Designing a minibinder against a thioredoxin domain-containing protein

The binder covers two patches on a thioredoxin domain-containing protein from Desulfobacteraceae: an N-terminal helix that runs from lysines into hydrophobic residues, and the region around a Trp-Cys-Thr-Tyr-Cys motif. All structures and binding effects described here are computed, not measured in the laboratory.

Target sequence: MKYKKRTITLILLACSLTFAWAATPEKTTRITWTTYEKGMAMAEKQNKKIFLYFHADWCTYCKKMELTTFKDKGIIDYLNKNYIAITVDSDREKKIASRFGVRGLPTTWFLKSDSGKLSSMPGYIDANRLLTILKFINTESYEKMSYQDFKATL

Starting binder, 90 residues: EDEDEDEDEDESFRDYNPEEVEEELRRYGGEDRAERVLYRMFKRMLRAQGLDPESVENDPEMMEIAMIAFMSYLKNRNPRLYRIFMRYLQ

Predicted complex (target, then binder):
């Protein structure tokens, strides 16, 4: 069975009905996102690396990452403890997206506390892979070993 | 033809004029037309980000996620257009 126009309508109506129940306060831990300018200043003052996430509302794989990877407790805990997490809406912050050469979404950038660029990762990243990358960068293990060797120590 | 070729694959997806869409729906009628217009916009959103609509349609999980992204986009960036569609599809 193919997804026809009526199939889309039924799915959209079901999504609308579920919004009525989303008013319940959420008690789960979330990533502490900040804006670009505030996050850069916080990272420098706190001497923390930056996790810089580029997205847009229309981006399907961004939504997948937000509904899966960024809901993972290990990701939430590790990011909130060790990084300044910055979210950038690429449609609203086009100059920032251009400065980082963002061509596709999602795109993740890792920066030093002084805004020095470390690495970029285009595309969807699942929780297991992202947690390994977060640890590899936060411990600065890239100065001593390859990513593949680092994975083997876990 | 060419229900799939009325649209441009580029950034035209994001430049919809709510008044023109509402007039199309008033002129050509109700639920079936609204569904067709909505589906056309959805496919344009997929293509603009490099996704093949047929591949997404054949993956129920991705289809659901893509629909959530599309509705979030409409609600956040085109709320007039979102309300127009909800009026005709309910």
């Amino acid at each position: 069975m193919k997804y026809k126009k009526r199939t889309i309508t039924l799915i959209l109506l079901a999504c609308s009905l579920t919004f009525a129940w989303a008013a319940t306060p959420e008690k789960t831990t979330r990533i502490t996102w900040t804006t670009y300018e505030k996050g850069m200043a916080m990272a420098e003052k706190q001497n923390k690396k930056i996790f810089l996430y580029f997205h847009a509302d229309w981006c399907t794989y961004c939504k997948k990452m937000e509904l899966t990877t960024f809901k993972d407790k290990g990701i939430i805990d590790y990011l909130n403890k060790n990084y300044i997490a910055i979210t950038v809406d690429s449609d609203r912050e086009k100059k920032i997206a251009s400065r980082f050469g963002v061509r596709g979404l999602p795109t993740t950038w890792f920066l030093k506390s002084d805004s020095g660029k470390l690495s970029s990762m285009p595309g969807y990243i699942d929780a297991n892979r992202l947690l390994t990358i977060l640890k590899f960068i936060n411990t600065e293990s890239y100065e001593k070993m390859s990513y593949q060797d680092f994975k083997a120590t876990l | 033809e060419d229900e799939d070729e009325d649209e441009d694959e580029d950034e035209s997806f994001r430049d919809y004029n709510p008044e023109e869409v509402e007039e199309e729906l008033r002129r050509y009628g109700g639920e079936d037309r609204a569904e067709r217009v909505l589906y056309r916009m959805f496919k344009r959103m997929l293509r603009a980000q490099g996704l093949d609509p047929e591949s997404v349609e054949n993956d129920p999980e991705m289809m659901e996620i893509a629909m959530i992204a599309f509705m979030s986009y409409l609600k956040n960036r085109n709320p007039r257009l979102y309300r127009i569609f909800m009026r005709y599809l309910q």

At the start, binder Phe13, Met45, Gln49 and Tyr73 surround target Trp58, while Arg14 and Arg77 form salt bridges with target Asp91. The binder's fourth helix lies across target Thr60, Lys63 and Lys64, and binder Tyr39 and Met67 reach target Ile8 and Ile11. Each trial makes substitutions in the binder and is compared with the reference, the best design so far.

Trial 1. The substitution p.Asn76Gln is predicted to impair binding. In the fourth helix, Asn76 only grazes target Asp57 and Arg92. The longer glutamine rests against Asp57, but the pose shifts and binder Arg77 stops packing on target Arg92. The extra reach may cost more than it gains, and Asn76 stays.

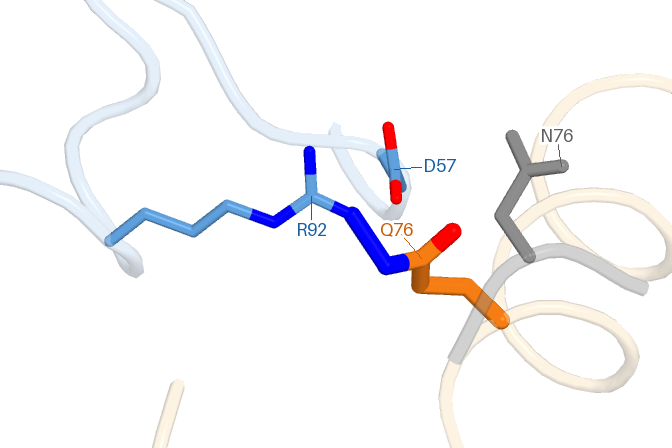
Binder p.Asn76Gln near target Asp57 and Arg92, with the old side chain gray, the new one orange and target residues blue. Only one of the repeated predictions is pictured each time, with dashes for its possible hydrogen bonds; only those that persist from model to model count as bonds in the text.

Trial 2. With p.Ala69Val/p.Tyr73Arg, computed binding goes down sharply. In the reference, these fourth-helix residues lie against the target, Ala69 on Lys63 and Tyr73 on Asp57 and Trp58. The variant cannot be placed with confidence. Crowding by the branched valine or loss of the aromatic ring could be responsible, and neither substitution is kept.

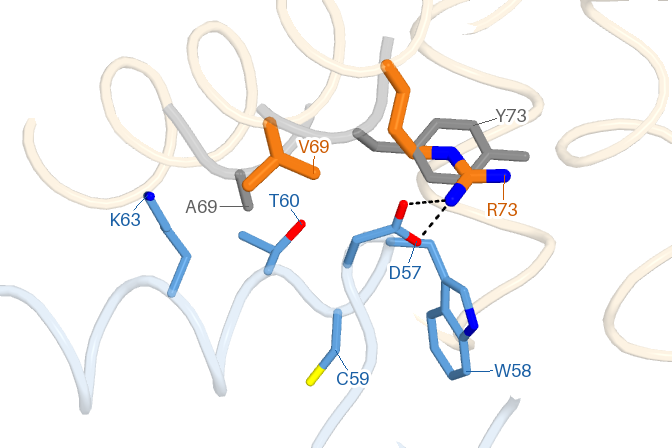
Binder p.Ala69Val/p.Tyr73Arg with target Asp57, Trp58 and Lys63.

Trial 3. The variant p.Ser72Thr is predicted to bind much more tightly. Ser72, also in the fourth helix, just brushes target Lys63. Threonine packs against target Asp57, and binder Asn76 gains a hydrogen bond to that same aspartate. The added methyl group probably fills a small gap and steadies the neighboring polar contact. This becomes the reference.

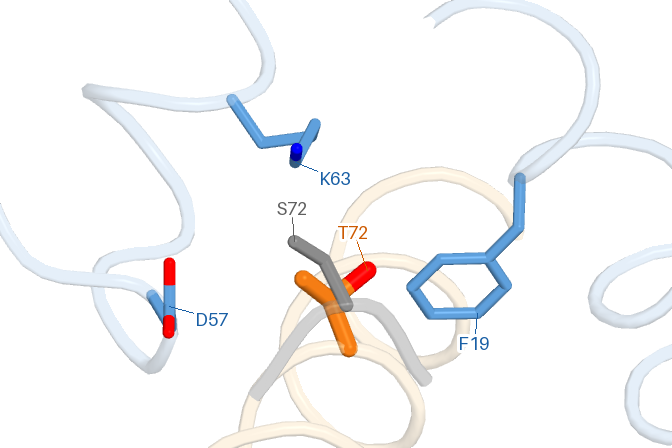
Binder p.Ser72Thr with target Phe19, Asp57 and Lys63.

Trial 4. The pair p.Glu35Val/p.Tyr39His scores about level with the reference. In the second helix, Glu35 has a hydrogen bond to target Thr9 that valine cannot make. Position 39 has no lasting target contact here, as either tyrosine or histidine. The bond to Thr9 therefore seems dispensable, and the reference is unchanged.

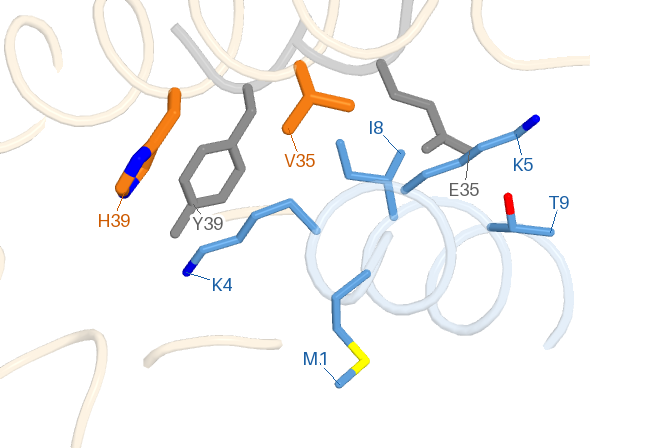
Binder p.Glu35Val/p.Tyr39His with target Lys5, Ile8 and Thr9.

Trial 5. Together, p.Met63Phe/p.Tyr82Phe are predicted to improve binding. Position 63 in the fourth helix gains an aromatic ring, and position 82 in the fifth loses a hydroxyl. Neither touches the target consistently before or after, so the contacts leave the gain unexplained. Both phenylalanines are carried forward.

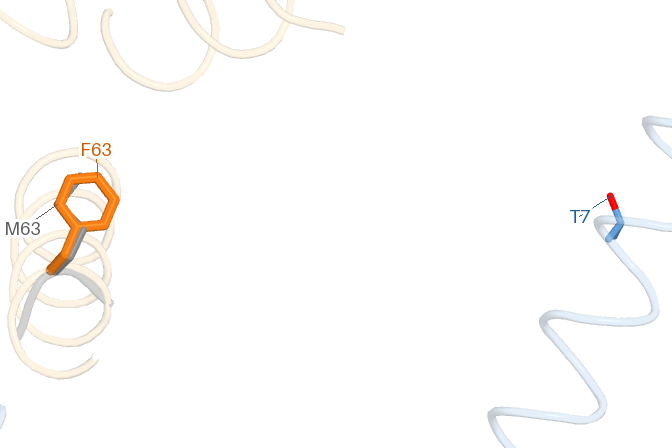
Binder p.Met63Phe near target Thr7.

Trial 6. Computed binding goes up with p.Glu57Leu/p.Met86His. Neither original residue holds a steady target contact. Leu57, in the third helix, packs on target Lys4 and hydrogen-bonds through its backbone to Tyr3 and Lys4, while His86, in the fifth, meets target Leu12. Binder Leu38, Pro60 and Phe63 gain contacts with target Ile8, Tyr3 and Lys4, respectively, although Gln49 stops packing on target Thr60. Broader coverage of the N-terminal helix likely explains the gain, which cannot be assigned to either substitution alone. Both enter the reference.

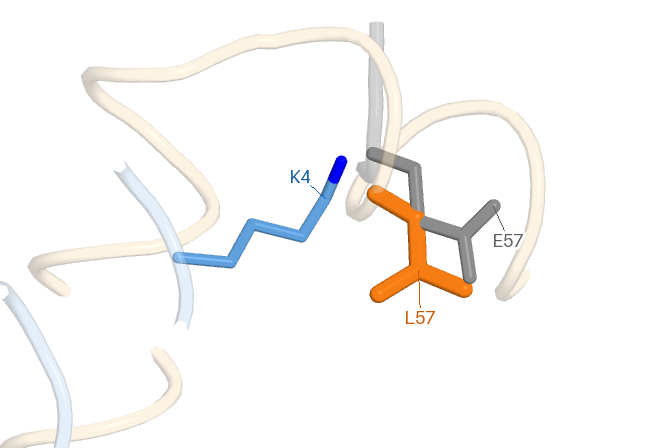
Binder p.Glu57Leu beside target Lys4, with the old binder laid onto the new pose.

Trial 7. The substitution p.Ala66Tyr scores far below the reference. Ala66, in the fourth helix, sits directly against target Thr60, and with tyrosine no reliable pose emerges. A site that fits a methyl group probably has no room for a phenol ring. Alanine remains.

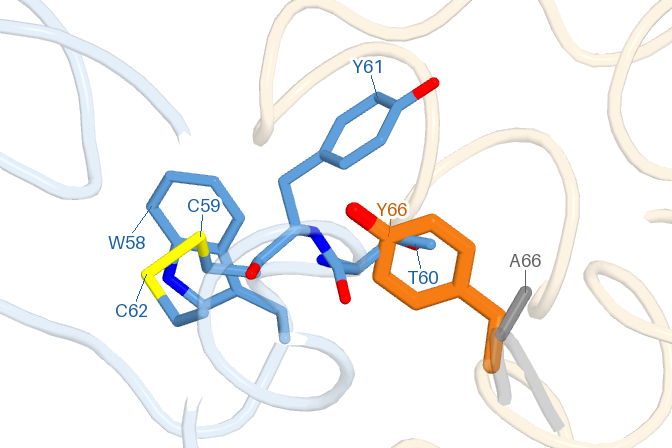
Binder p.Ala66Tyr with target Trp58, Thr60 and Tyr61, the variant laid onto the earlier design's pose.

Trial 8. The variant p.Phe13Tyr is predicted to bind more weakly. Phe13 packs on target Trp58 from a binder loop. Tyrosine does not hold that contact, and the adjacent Arg14 loses its salt bridge to target Asp91. Phenylalanine's fit against the tryptophan may help position the whole loop, and it is retained.

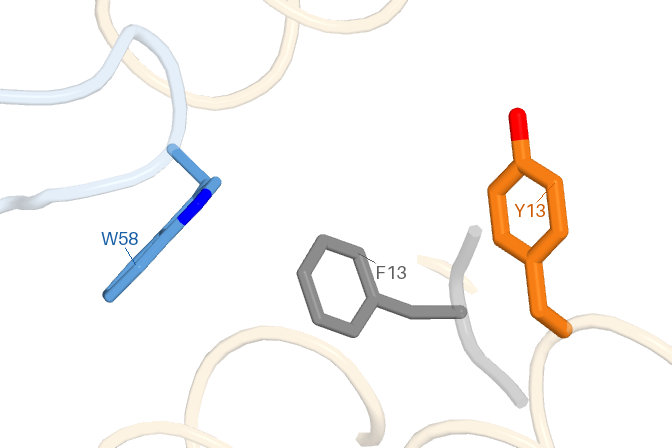
Binder p.Phe13Tyr beside target Trp58.

Trial 9. The pair p.Gln49Glu/p.Asn76Glu is markedly inferior by the score. Gln49, in the second helix, hydrogen-bonds to the backbone of target Trp58 and Thr60 and to the Thr60 side chain. Glutamate, lacking the amide donor, keeps the bonds to Thr60 but loses the one to Trp58. At position 76, a hydrogen bond to target Asp57 gives way to a close approach of negative charges, alongside a new salt bridge to target Arg92. The lost bonds and the repulsion plausibly outweigh that bridge. Both amides stay.

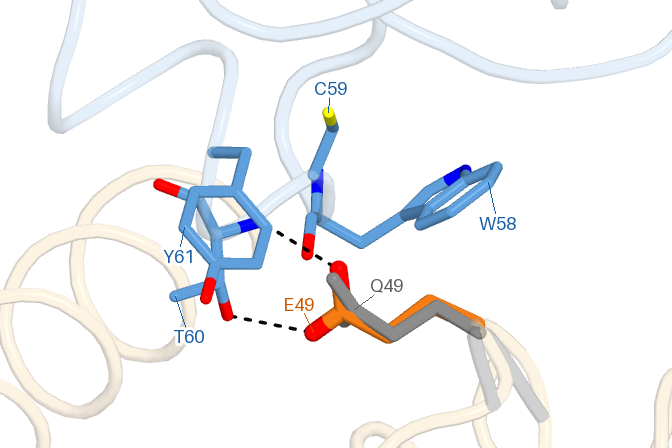
Binder p.Gln49Glu with target Trp58, Cys59 and Thr60.

Trial 10. Computed binding goes down with p.Glu31Ala/p.Phe82Tyr. Glu31, in the second helix, has only a glancing contact with target Lys5, which alanine gives up. Phe82 by now packs on target Leu12 and Cys15, whereas tyrosine merely skims Cys15. Binder Leu57 and Pro60 also lose contacts at target Tyr3 and Lys4. A hydroxyl may suit this nonpolar patch poorly, though its effect is not isolated. The reference stands.

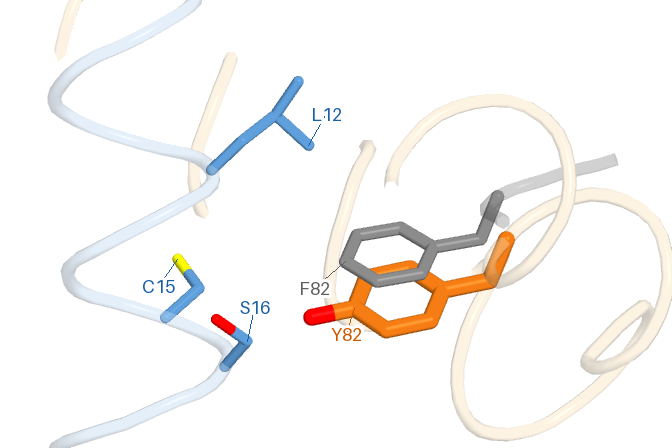
Binder p.Phe82Tyr with target Leu12, Cys15 and Ser16.

Trial 11. Combining p.Ile68Tyr/p.Ala69Gln is predicted to impair binding severely. In the fourth helix, Ile68 bridges target Ile11 and Lys63, and Ala69 fits against target Trp58 and Lys63. The variant yields no trustworthy pose and is dropped. As in trial 2, position 69 grows, which suggests crowding, but a second substitution again prevents a firm attribution.

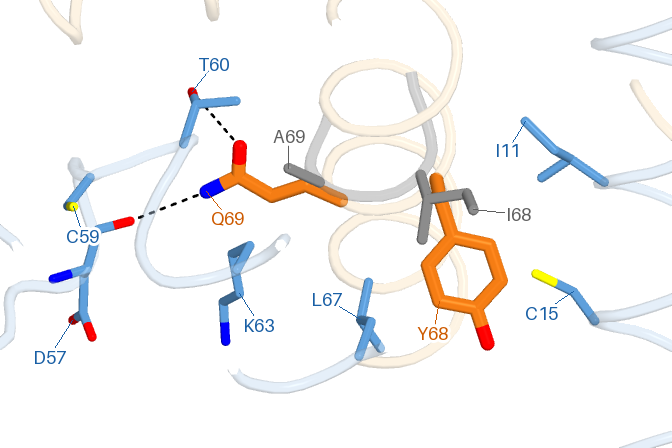
Binder p.Ile68Tyr/p.Ala69Gln with target Ile11, Asp57 and Lys63.

Trial 12. The variant p.Phe13Leu scores below the reference. Like tyrosine, leucine loses the loop's contact with target Trp58 and the salt bridge from Arg14 to target Asp91. Binder Ala69 also comes away from Trp58. Since neither a different aromatic residue nor this aliphatic one serves as well, the site seems to favor a flat, wholly nonpolar ring. Phe13 stays.

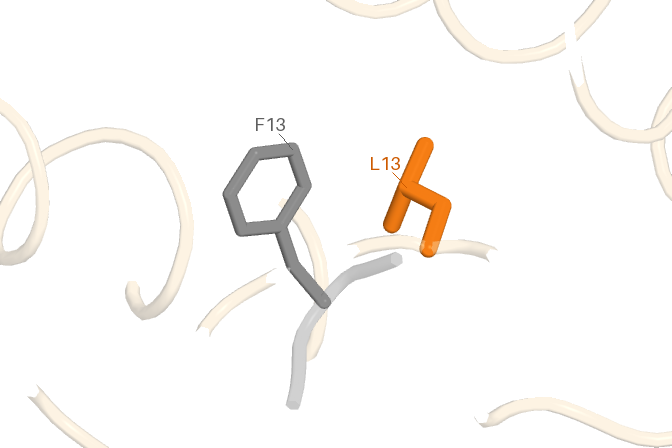
Binder p.Phe13Leu, with the old binder laid onto the new pose and no target residue close enough to be drawn.

Trial 13. With p.Phe82Tyr/p.His86Met, the binder is predicted to bind more weakly. Both positions return to their starting residues, and both lose their packing on target Leu12, with Tyr82 left only grazing Cys15. Binder Leu38 and Tyr39 leave target Ile8, and Leu57 loses its backbone bond to target Tyr3. The fifth helix may thus help seat the binder along the whole N-terminal helix. Phe82 and His86 are kept.

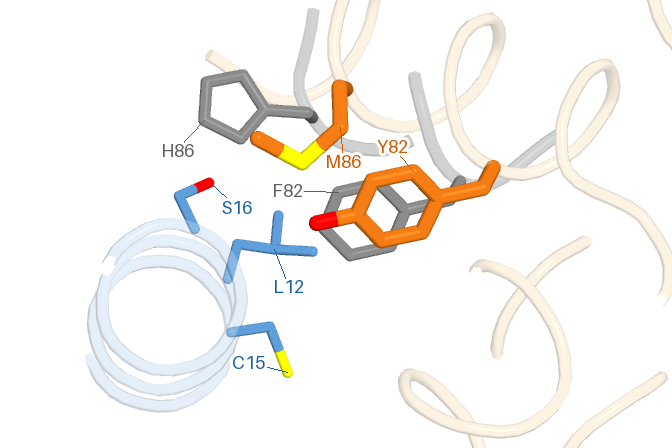
Binder p.Phe82Tyr/p.His86Met with target Leu12, Cys15 and Ser16.

Trial 14. Computed binding goes down steeply with p.Met67Phe. From the fourth helix, Met67 reaches both target Ile8 and Ile11, while phenylalanine contacts only Ile11. Binder Pro60, Phe63 and Glu64 also lose their packing on target Tyr3, Ile8 and Thr7, respectively. Flexible methionine probably molds to the isoleucines where a rigid ring wedges the helices apart. Met67 remains.

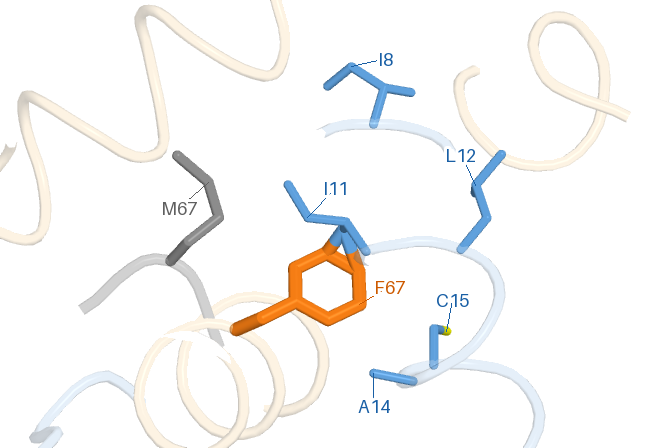
Binder p.Met67Phe with target Ile8, Ile11 and Leu12.

Trial 15. The pair p.Met71Leu/p.His86Phe is inferior by the score. Leucine in the fourth helix meets target Ile11 and Leu12 just as Met71 does. Phe86 keeps histidine's contact with target Leu12 and adds Leu13. No contact is lost, so these interactions do not account for the decline. Neither substitution is adopted.

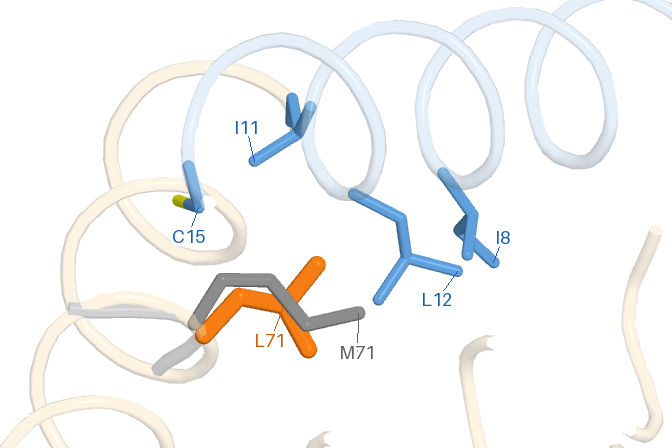
Binder p.Met71Leu with target Ile8, Ile11 and Leu12.

The best design overall comes from trial 6 and carries p.Glu57Leu/p.Met63Phe/p.Ser72Thr/p.Tyr82Phe/p.Met86His. It scores far above the starting binder, and its interface is predicted with confidence.

Final sequence: EDEDEDEDEDESFRDYNPEEVEEELRRYGGEDRAERVLYRMFKRMLRAQGLDPESVLNDPEMFEIAMIAFMTYLKNRNPRLFRIFHRYLQ

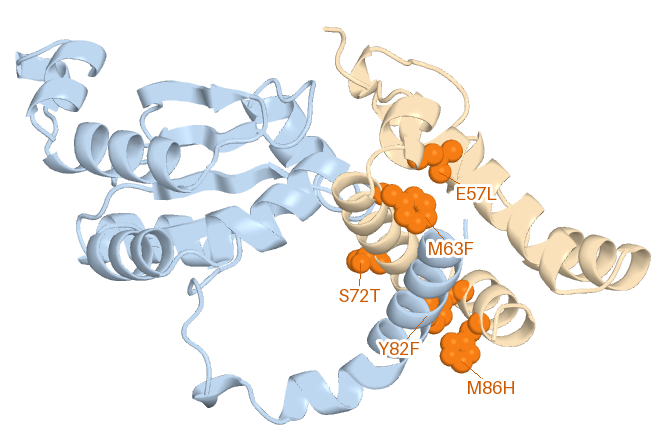
The whole final complex, with the target pale blue, the binder pale orange and side chains that differ from the start as orange spheres.

Around target Trp58, the predictions favor a close fit: phenylalanine at binder position 13, alanine at 66 and probably alanine at 69. Neutral polar residues suit the adjoining surface, with Gln49 bonding to target Trp58 and Thr60, and Thr72 and Asn76 meeting target Asp57. Binder Arg14 and Arg77 supply positive charge opposite target Asp91.

Along the target's N-terminal helix, the predictions favor broad, largely nonpolar coverage. Flexible Met67 lies on target Ile8 and Ile11, with binder Ile68 and Met71 alongside. Binder Leu57 and Phe63 cover the end near target Lys4, and Phe82 and His86 cover target Leu12, although these residues show their benefit only in pairs.

The predictions disfavor bulky rings at binder positions 66 and 67, and tyrosine or leucine at 13. Less certainly, they argue against larger side chains at 68 and 69, glutamate at 49 and 76, arginine at 73 and a hydroxyl at 82.